Design review of a minibinder against a Xanthobacter VapC toxin

The target is a VapC family toxin from a type II toxin-antitoxin system in Xanthobacter, and the sequence used may cover just one domain. The binding site is a largely helical surface with a few adjoining loop residues, where hydrophobic side chains lie among polar and charged ones. All structures and binding effects described here are computational predictions, and none comes from experiment.

Target sequence: MIAYVTGTAIAEILADGPEALDLTTAIEAAKKVFTSSAAIYQAATILMDRHGLDAKMAMHGAESFARLAGIKVLPTTDQVYFDALTAREQQRRPGSNEPPDENALLDMAMCQQFRFPPRLLTAEGSASVR

Starting binder sequence: MSEEVVNELLDFVEEKVKNSKSISLKIEAIRALMRIIISLIKEGKDKEEDEEFVEITKDKLKEEIIEVLKKYS

Predicted complex (target, then binder):
Amino acid sequence: MIAYVTGTAIAEILADGPEALDLTTAIEAAKKVFTSSAAIYQAATILMDRHGLDAKMAMHGAESFARLAGIKVLPTTDQVYFDALTAREQQRRPGSNEPPDENALLDMAMCQQFRFPPRLLTAEGSASVR
Amino acid sequence: MSEEVVNELLDFVEEKVKNSKSISLKIEAIRALMRIIISLIKEGKDKEEDEEFVEITKDKLKEEIIEVLKKYS
Repeated sequence: MIAYVTGTAIAEILADGPEALDLTTAIEAAKKVFTSSAAIYQAATILMDRHGLDAKMAMHGAESFARLAGIKVLPTTDQVYFDALTAREQQRRPGSNEPPDENALLDMAMCQQFRFPPRLLTAEGSASVR
Repeated sequence: MSEEVVNELLDFVEEKVKNSKSISLKIEAIRALMRIIISLIKEGKDKEEDEEFVEITKDKLKEEIIEVLKKYS
């Protein structure tokens, strides 16, 4: 099984949140685990915003985590950004004022780069209930 | 506590676990360090720059990381 780990999952594990153990177990069980530079950035912003780390520490902590866990950090290419923008446009609904979930769009675009879809490891759990 | 001290502690963690085949141990080591750093920030002690205080705190953090690693051996 191939897995893709999001920035929210990385931050959850590093900050010892309620889903940290389950996410760690899933990472250990996967044959190969990937993330992206965009996900590392997102994890750093969460550590900064929710836990008060400065930018250098947050970035170094997220990068060290990926390195120690054997997670391959894929580049977030121009094509990924364009695919996320395309999905953003296609998801727009007439009359909706709800702002787009930019990080979810990038996560989805990253997963679409794979020949076969990876298992998505994210910290919001069932947060997609609506 | 400065970014250089944090980087030194991250290097310490990596050196202690680099030869382990256990991904769980490696993850637990960095989580232990991060948990302590987050706690210091919450208490407002991360900005202390007194050289003696910083050195004692760094040694204490290294000892706590070693104690965590003993639980996995």

The binder has 73 residues and meets the target with its first two helices. Mutations always refer to the binder. Each variant is compared with its parent, the best design up to that point.

1. S24N changes a helix 2 serine that hydrogen bonds to the target's E28. Affinity is expected to stay about the same, and the starting design remains the parent. The asparagine rests against E28 without the hydrogen bond, which suggests that this bond contributes little.

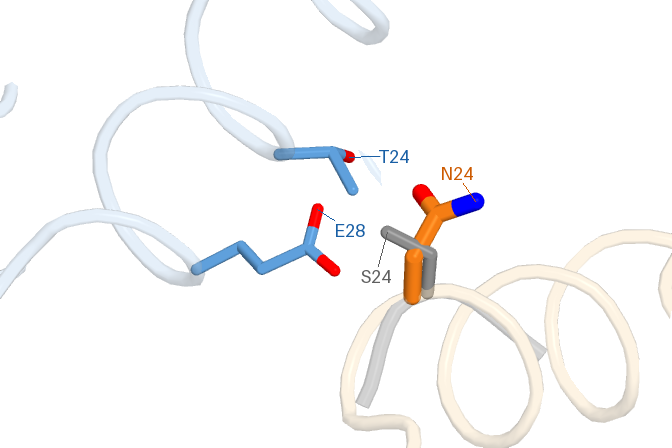
S24N is shown near the target's T24 and E28, with the old side chain in gray, the new one in orange and target residues in blue. In every panel, a dashed line is a polar contact in that particular model; the text goes by what most predictions agree on, which may be fewer bonds.

2. N7Q+R31E alters both helices. Binder N7 lies against the target's H60 and hydrogen bonds to it, while R31 touches target I13, hydrogen bonds to its backbone and forms a salt bridge with D16. The pair is expected to reduce affinity. Q7 only grazes H60, and E31 puts a negative charge beside D16, although the binder's R35 picks up a salt bridge there. Charge repulsion is a plausible cause, but the weakened H60 contact could also matter.

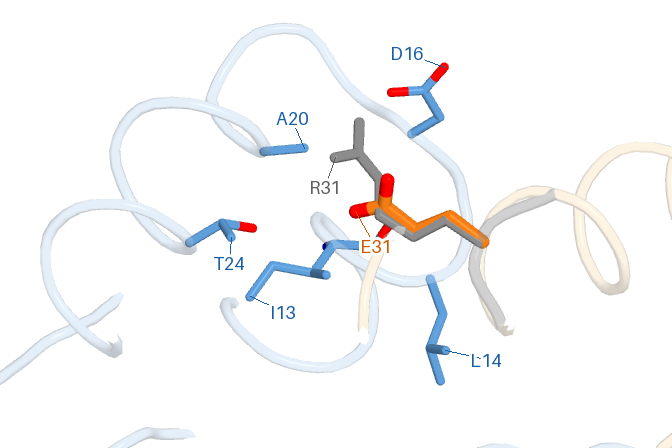
R31E is shown with the target's I13, L14, D16, A20 and T24.

3. I41G removes a helix 2 side chain that sits against the target's loop residues G52 and L53. This is expected to reduce affinity. The glycine makes no lasting contact, and elsewhere binder M34 gains target G61 while binder I30 loses target S64. The cost probably comes from lost hydrophobic packing, glycine's poor support of a helix, or both.

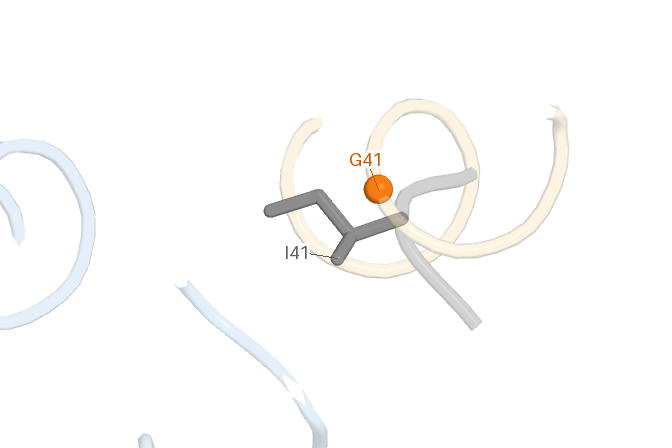
I41G is shown with the old binder laid onto the new pose, and no target residue is close enough to be drawn.

4. I23L swaps isomers at a helix 2 position touching the target's A69. Little change in affinity is expected, so the mutation is set aside. Leucine keeps A69 and also reaches E28, with small contact shifts elsewhere. Either aliphatic shape appears to fit.

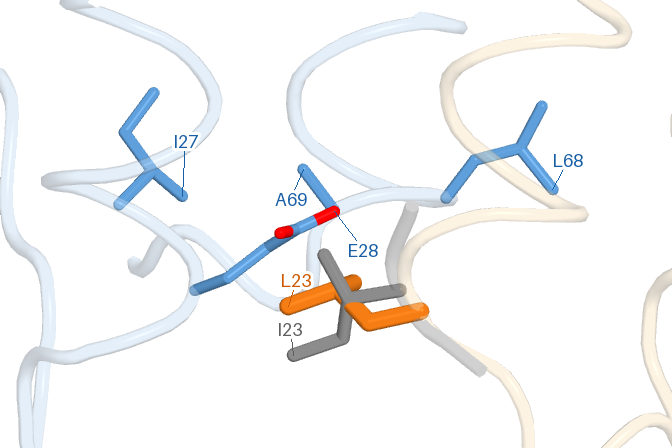
I23L is shown with the target's I27, E28, L68 and A69.

5. E8T+I41V combines a helix 1 position that has no stable target contact with the isoleucine lying on target G52 and L53. The variant is expected to leave affinity essentially unchanged and is not adopted. T8 also stays clear of the target, and V41 keeps G52 but gives up L53. Set beside the glycine result, this suggests that a modest hydrophobic side chain is enough at 41.

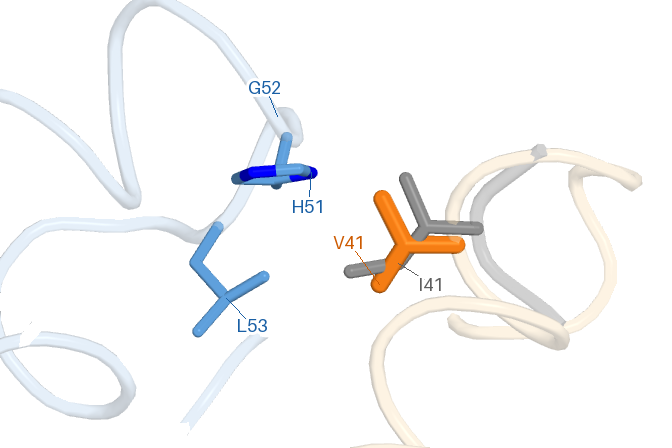
I41V is shown with the target's H51, G52 and L53.

6. R31L replaces the arginine that engages the target's I13 backbone and D16, this time on its own. The substitution is expected to reduce affinity. Leucine packs against target I13 and L14 but can form neither the hydrogen bond nor the salt bridge. Hydrophobic contact seems a poor substitute for these polar interactions, and since R31E also lacks them, their loss may underlie both results.

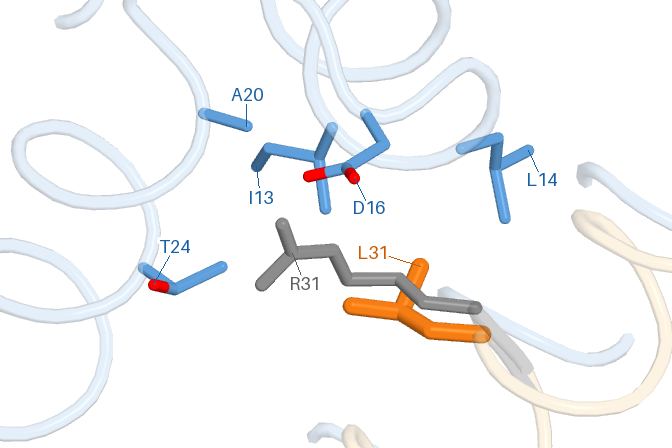
R31L is shown with the target's I13, L14, D16, A20 and T24.

7. I38Q puts an amide in place of a helix 2 isoleucine that touches the target's A15 and H51. It is expected to enhance affinity greatly, and the variant becomes the parent. Glutamine hydrogen bonds to the H51 backbone. On helix 1, binder V6 gains target K56 and H60, and binder E14 gains a hydrogen bond to S64, while a few helix 2 contacts drop away. A polar residue may suit the exposed backbone near H51 better than isoleucine does and let the binder settle differently, so the new bond need not be the main cause.

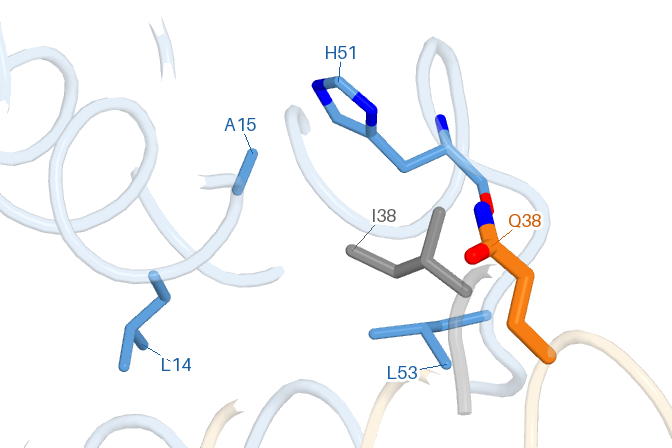
I38Q is shown with the target's L14, A15, H51 and L53.

8. L10F enlarges a helix 1 residue lying on the target's M57, H60 and G61. The change is expected to enhance affinity and is carried forward with Q38. The ring covers H60, G61 and S64, and the binder's M1 now touches M57, though several other contacts are lost. Because G61 has no side chain, it probably leaves a shallow hollow in the target helix that a broad hydrophobic ring fills well.

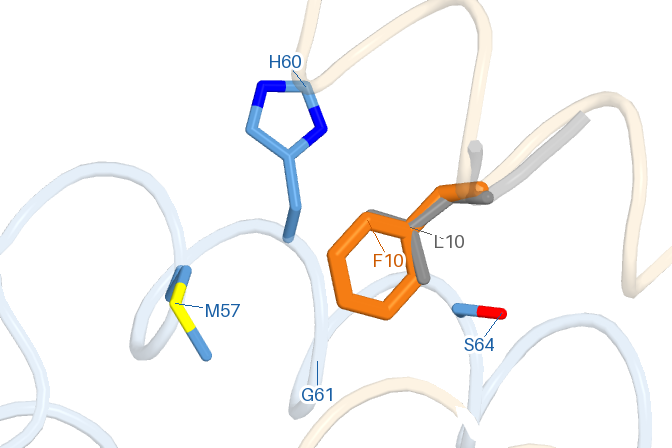
L10F is shown with the target's M57, H60, G61 and S64.

9. F10E exchanges that ring, which covers target H60, G61 and S64, for a carboxylate. This is expected to reduce affinity sharply. Glutamate touches H60 and hydrogen bonds to it but leaves G61 and S64, and binder M1, E3 and V6 each lose a contact. One hydrogen bond probably cannot repay the lost packing and the cost of partly burying a charge.

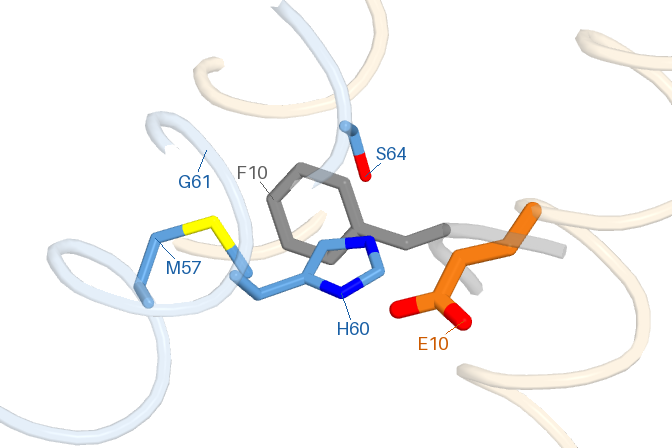
F10E is shown with the target's M57, H60, G61 and S64.

10. M1G+R31I changes the N-terminal methionine, which touches target M57, and the arginine bound to target D16 and the I13 backbone. Together they are expected to reduce affinity substantially. G1 has no persistent contact, I31 touches I13 and D16 without polar bonds, and binder E3 and V6 lose their hold on H60. The result fits the earlier losses of R31, though the share due to each mutation is unknown.

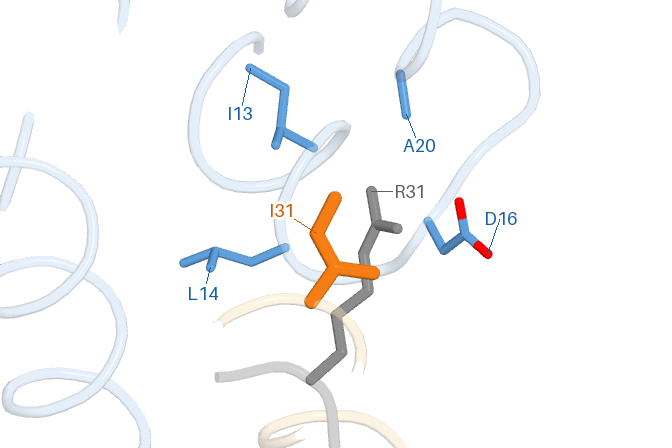
R31I is shown with the target's I13, L14, D16 and A20.

11. I23L+M34F changes two hydrophobic residues on helix 2. In the parent, I23 touches target E28 and A69, and M34 touches target L14 and M57. The combination is expected to enhance affinity, and both mutations enter the parent. L23 adds the target's T24 and I27, while F34 lies on L53, M57 and G61. Binder V6, F10 and L33 also gain M57, so tighter packing around this methionine is a likely explanation. I23L made little difference earlier, which hints at F34, but that was a different parent and M34F is never tested alone.

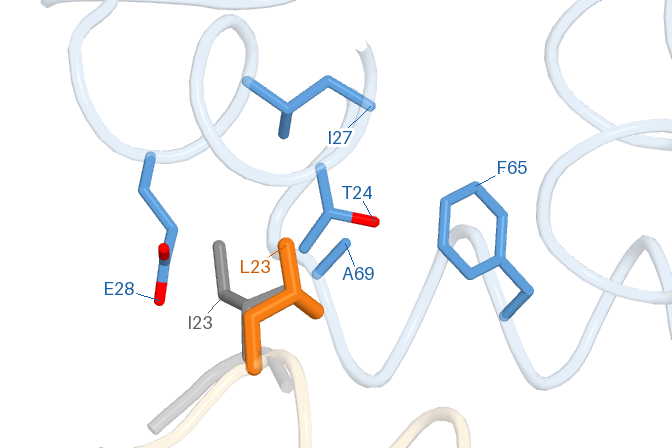
I23L is shown with the target's T24, I27, E28, F65 and A69.

12. I37L moves the branch point of a helix 2 side chain resting on the target's M57. No appreciable effect on affinity is expected, and the parent keeps I37. Leucine holds the same contact. Binder F34 and I41 gain packing, while M1 and F10 lose M57 and N7 loses its hydrogen bond to H60. These shifts may roughly cancel.

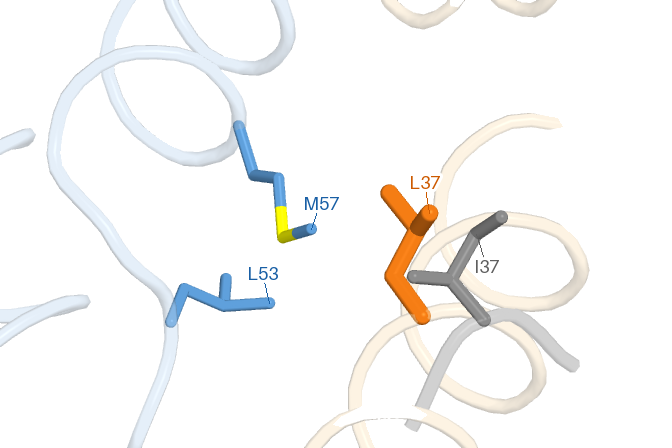
I37L is shown with the target's L53 and M57.

13. M1F places a ring at the binder's N-terminus, where methionine touches target M57. The variant is expected to reduce affinity. F1 leaves M57 and instead makes a backbone hydrogen bond to target K56. Flexible methionine may fit here more easily, but the M57 contact also disappears with I37L at no clear cost, so the contacts explain this result only in part.

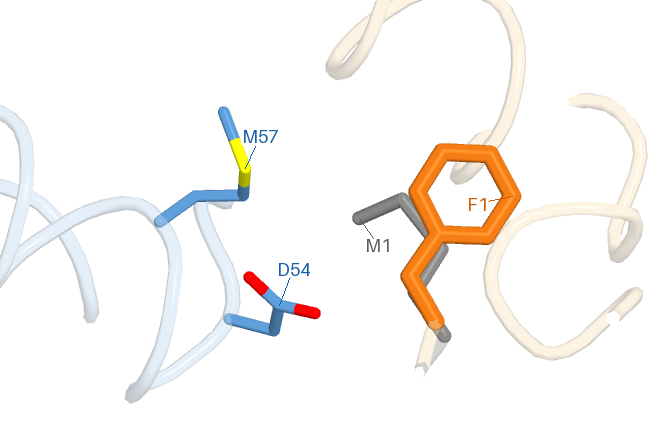
M1F is shown with the target's D54 and M57.

14. V6D+E14D introduces two aspartates into helix 1. V6 packs against target K56, M57 and H60, while E14 touches S64 and L68, hydrogen bonds to S64 and forms a salt bridge with R67. The double mutation is expected to reduce affinity markedly. D6 loses the packing and sits near the like-charged target D54, and the shorter D14 retains only the salt bridge. Repulsion, lost contacts and aspartate's low helix propensity could all contribute, and the two mutations cannot be separated.

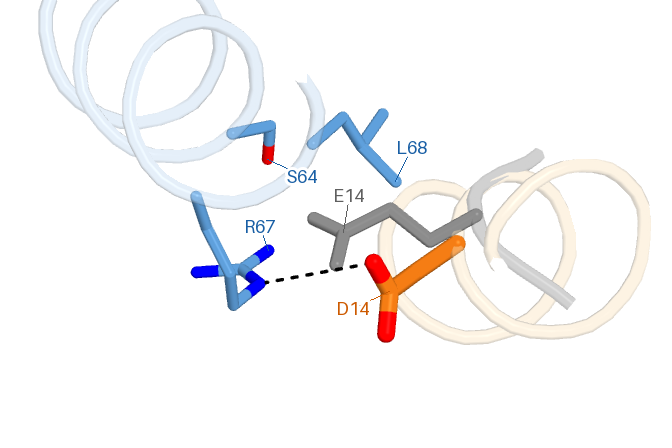
E14D is shown with the target's S64, R67 and L68.

15. F10H substitutes a smaller, polar ring for the phenylalanine that now spans target M57, H60, G61 and S64. This is expected to reduce affinity. Histidine keeps the first three contacts and hydrogen bonds to the G61 backbone, but it no longer reaches S64. As with glutamate, hydrophobic coverage appears to be worth more here than an added hydrogen bond.

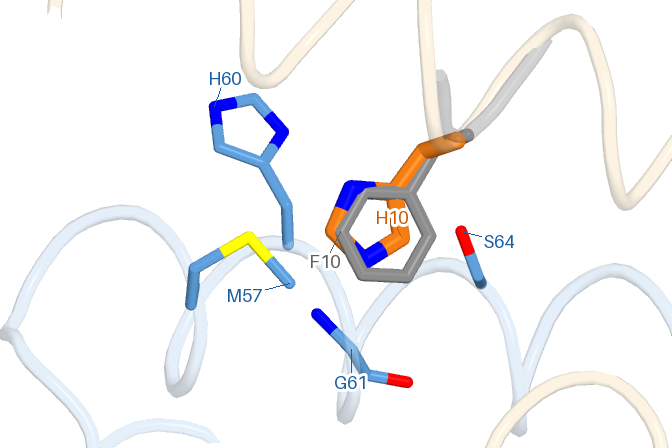
F10H is shown with the target's M57, H60, G61 and S64.

16. Q38H replaces the glutamine that hydrogen bonds to the target's H51 backbone and touches L53. Affinity is expected to be much the same, so Q38 stays. Histidine makes no consistent target contact, which implies that the glutamine's bond is dispensable in this parent. The earlier gain may owe more to exchanging isoleucine for a polar residue than to any one contact.

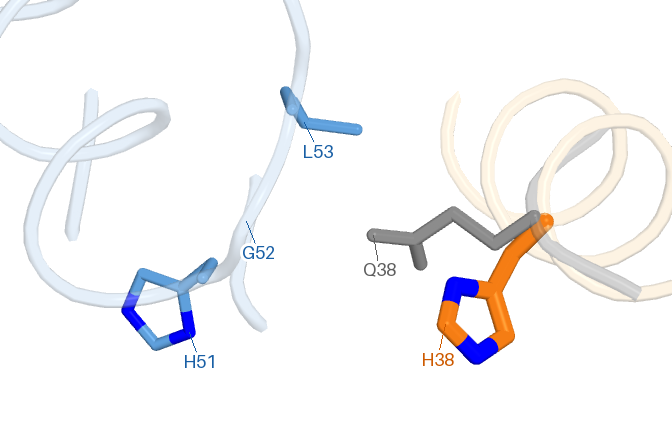
Q38H is shown with the target's H51, G52 and L53.

The best design overall is variant 11, which carries L10F+I23L+M34F+I38Q. It is expected to have much higher affinity than the starting binder, and its interface is predicted with confidence.

Final binder sequence: MSEEVVNELFDFVEEKVKNSKSLSLKIEAIRALFRIIQSLIKEGKDKEEDEEFVEITKDKLKEEIIEVLKKYS

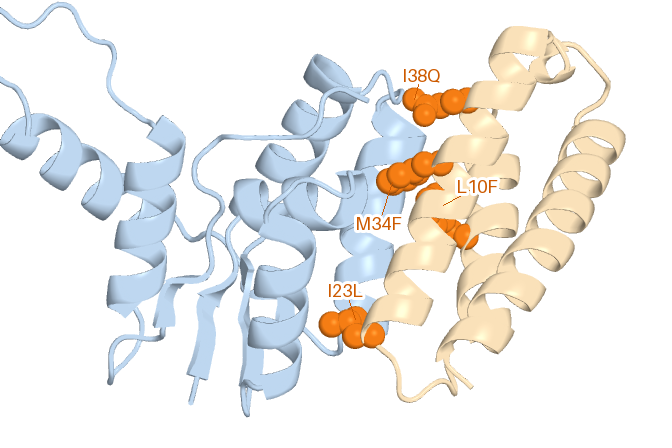
The whole final complex is shown with the target in pale blue, the binder in pale orange and the side chains that differ from the start as orange spheres.

For this target, the predictions favor a hydrophobic cluster around its M57, H60 and G61. Phenylalanine is the best of the residues tried at binder position 10, and V6, L33, F34 and isoleucine or leucine at 37 surround M57 with it. Methionine is preferred to phenylalanine at position 1. Binder L23, I27 and I30 extend the packing toward the target's T24, F65, L68 and A69, although the roles of I27 and I30 rest on modelled contacts alone.

Around this cluster, the predictions favor arginine at binder position 31, paired with target D16 and the I13 backbone, and a polar residue such as glutamine or histidine at 38, near target H51. Binder N7 against target H60 and binder E14 against target S64 and R67 are worth keeping, though each is changed only alongside another mutation. Position 24 accepts serine or asparagine, and valine appears adequate at 41. The predictions argue against polar or charged residues at 10, aliphatic replacements at 31, isoleucine at 38 and glycine at 41. Acidic side chains facing the target's D16 or D54 also appear best avoided, on the evidence of double mutants.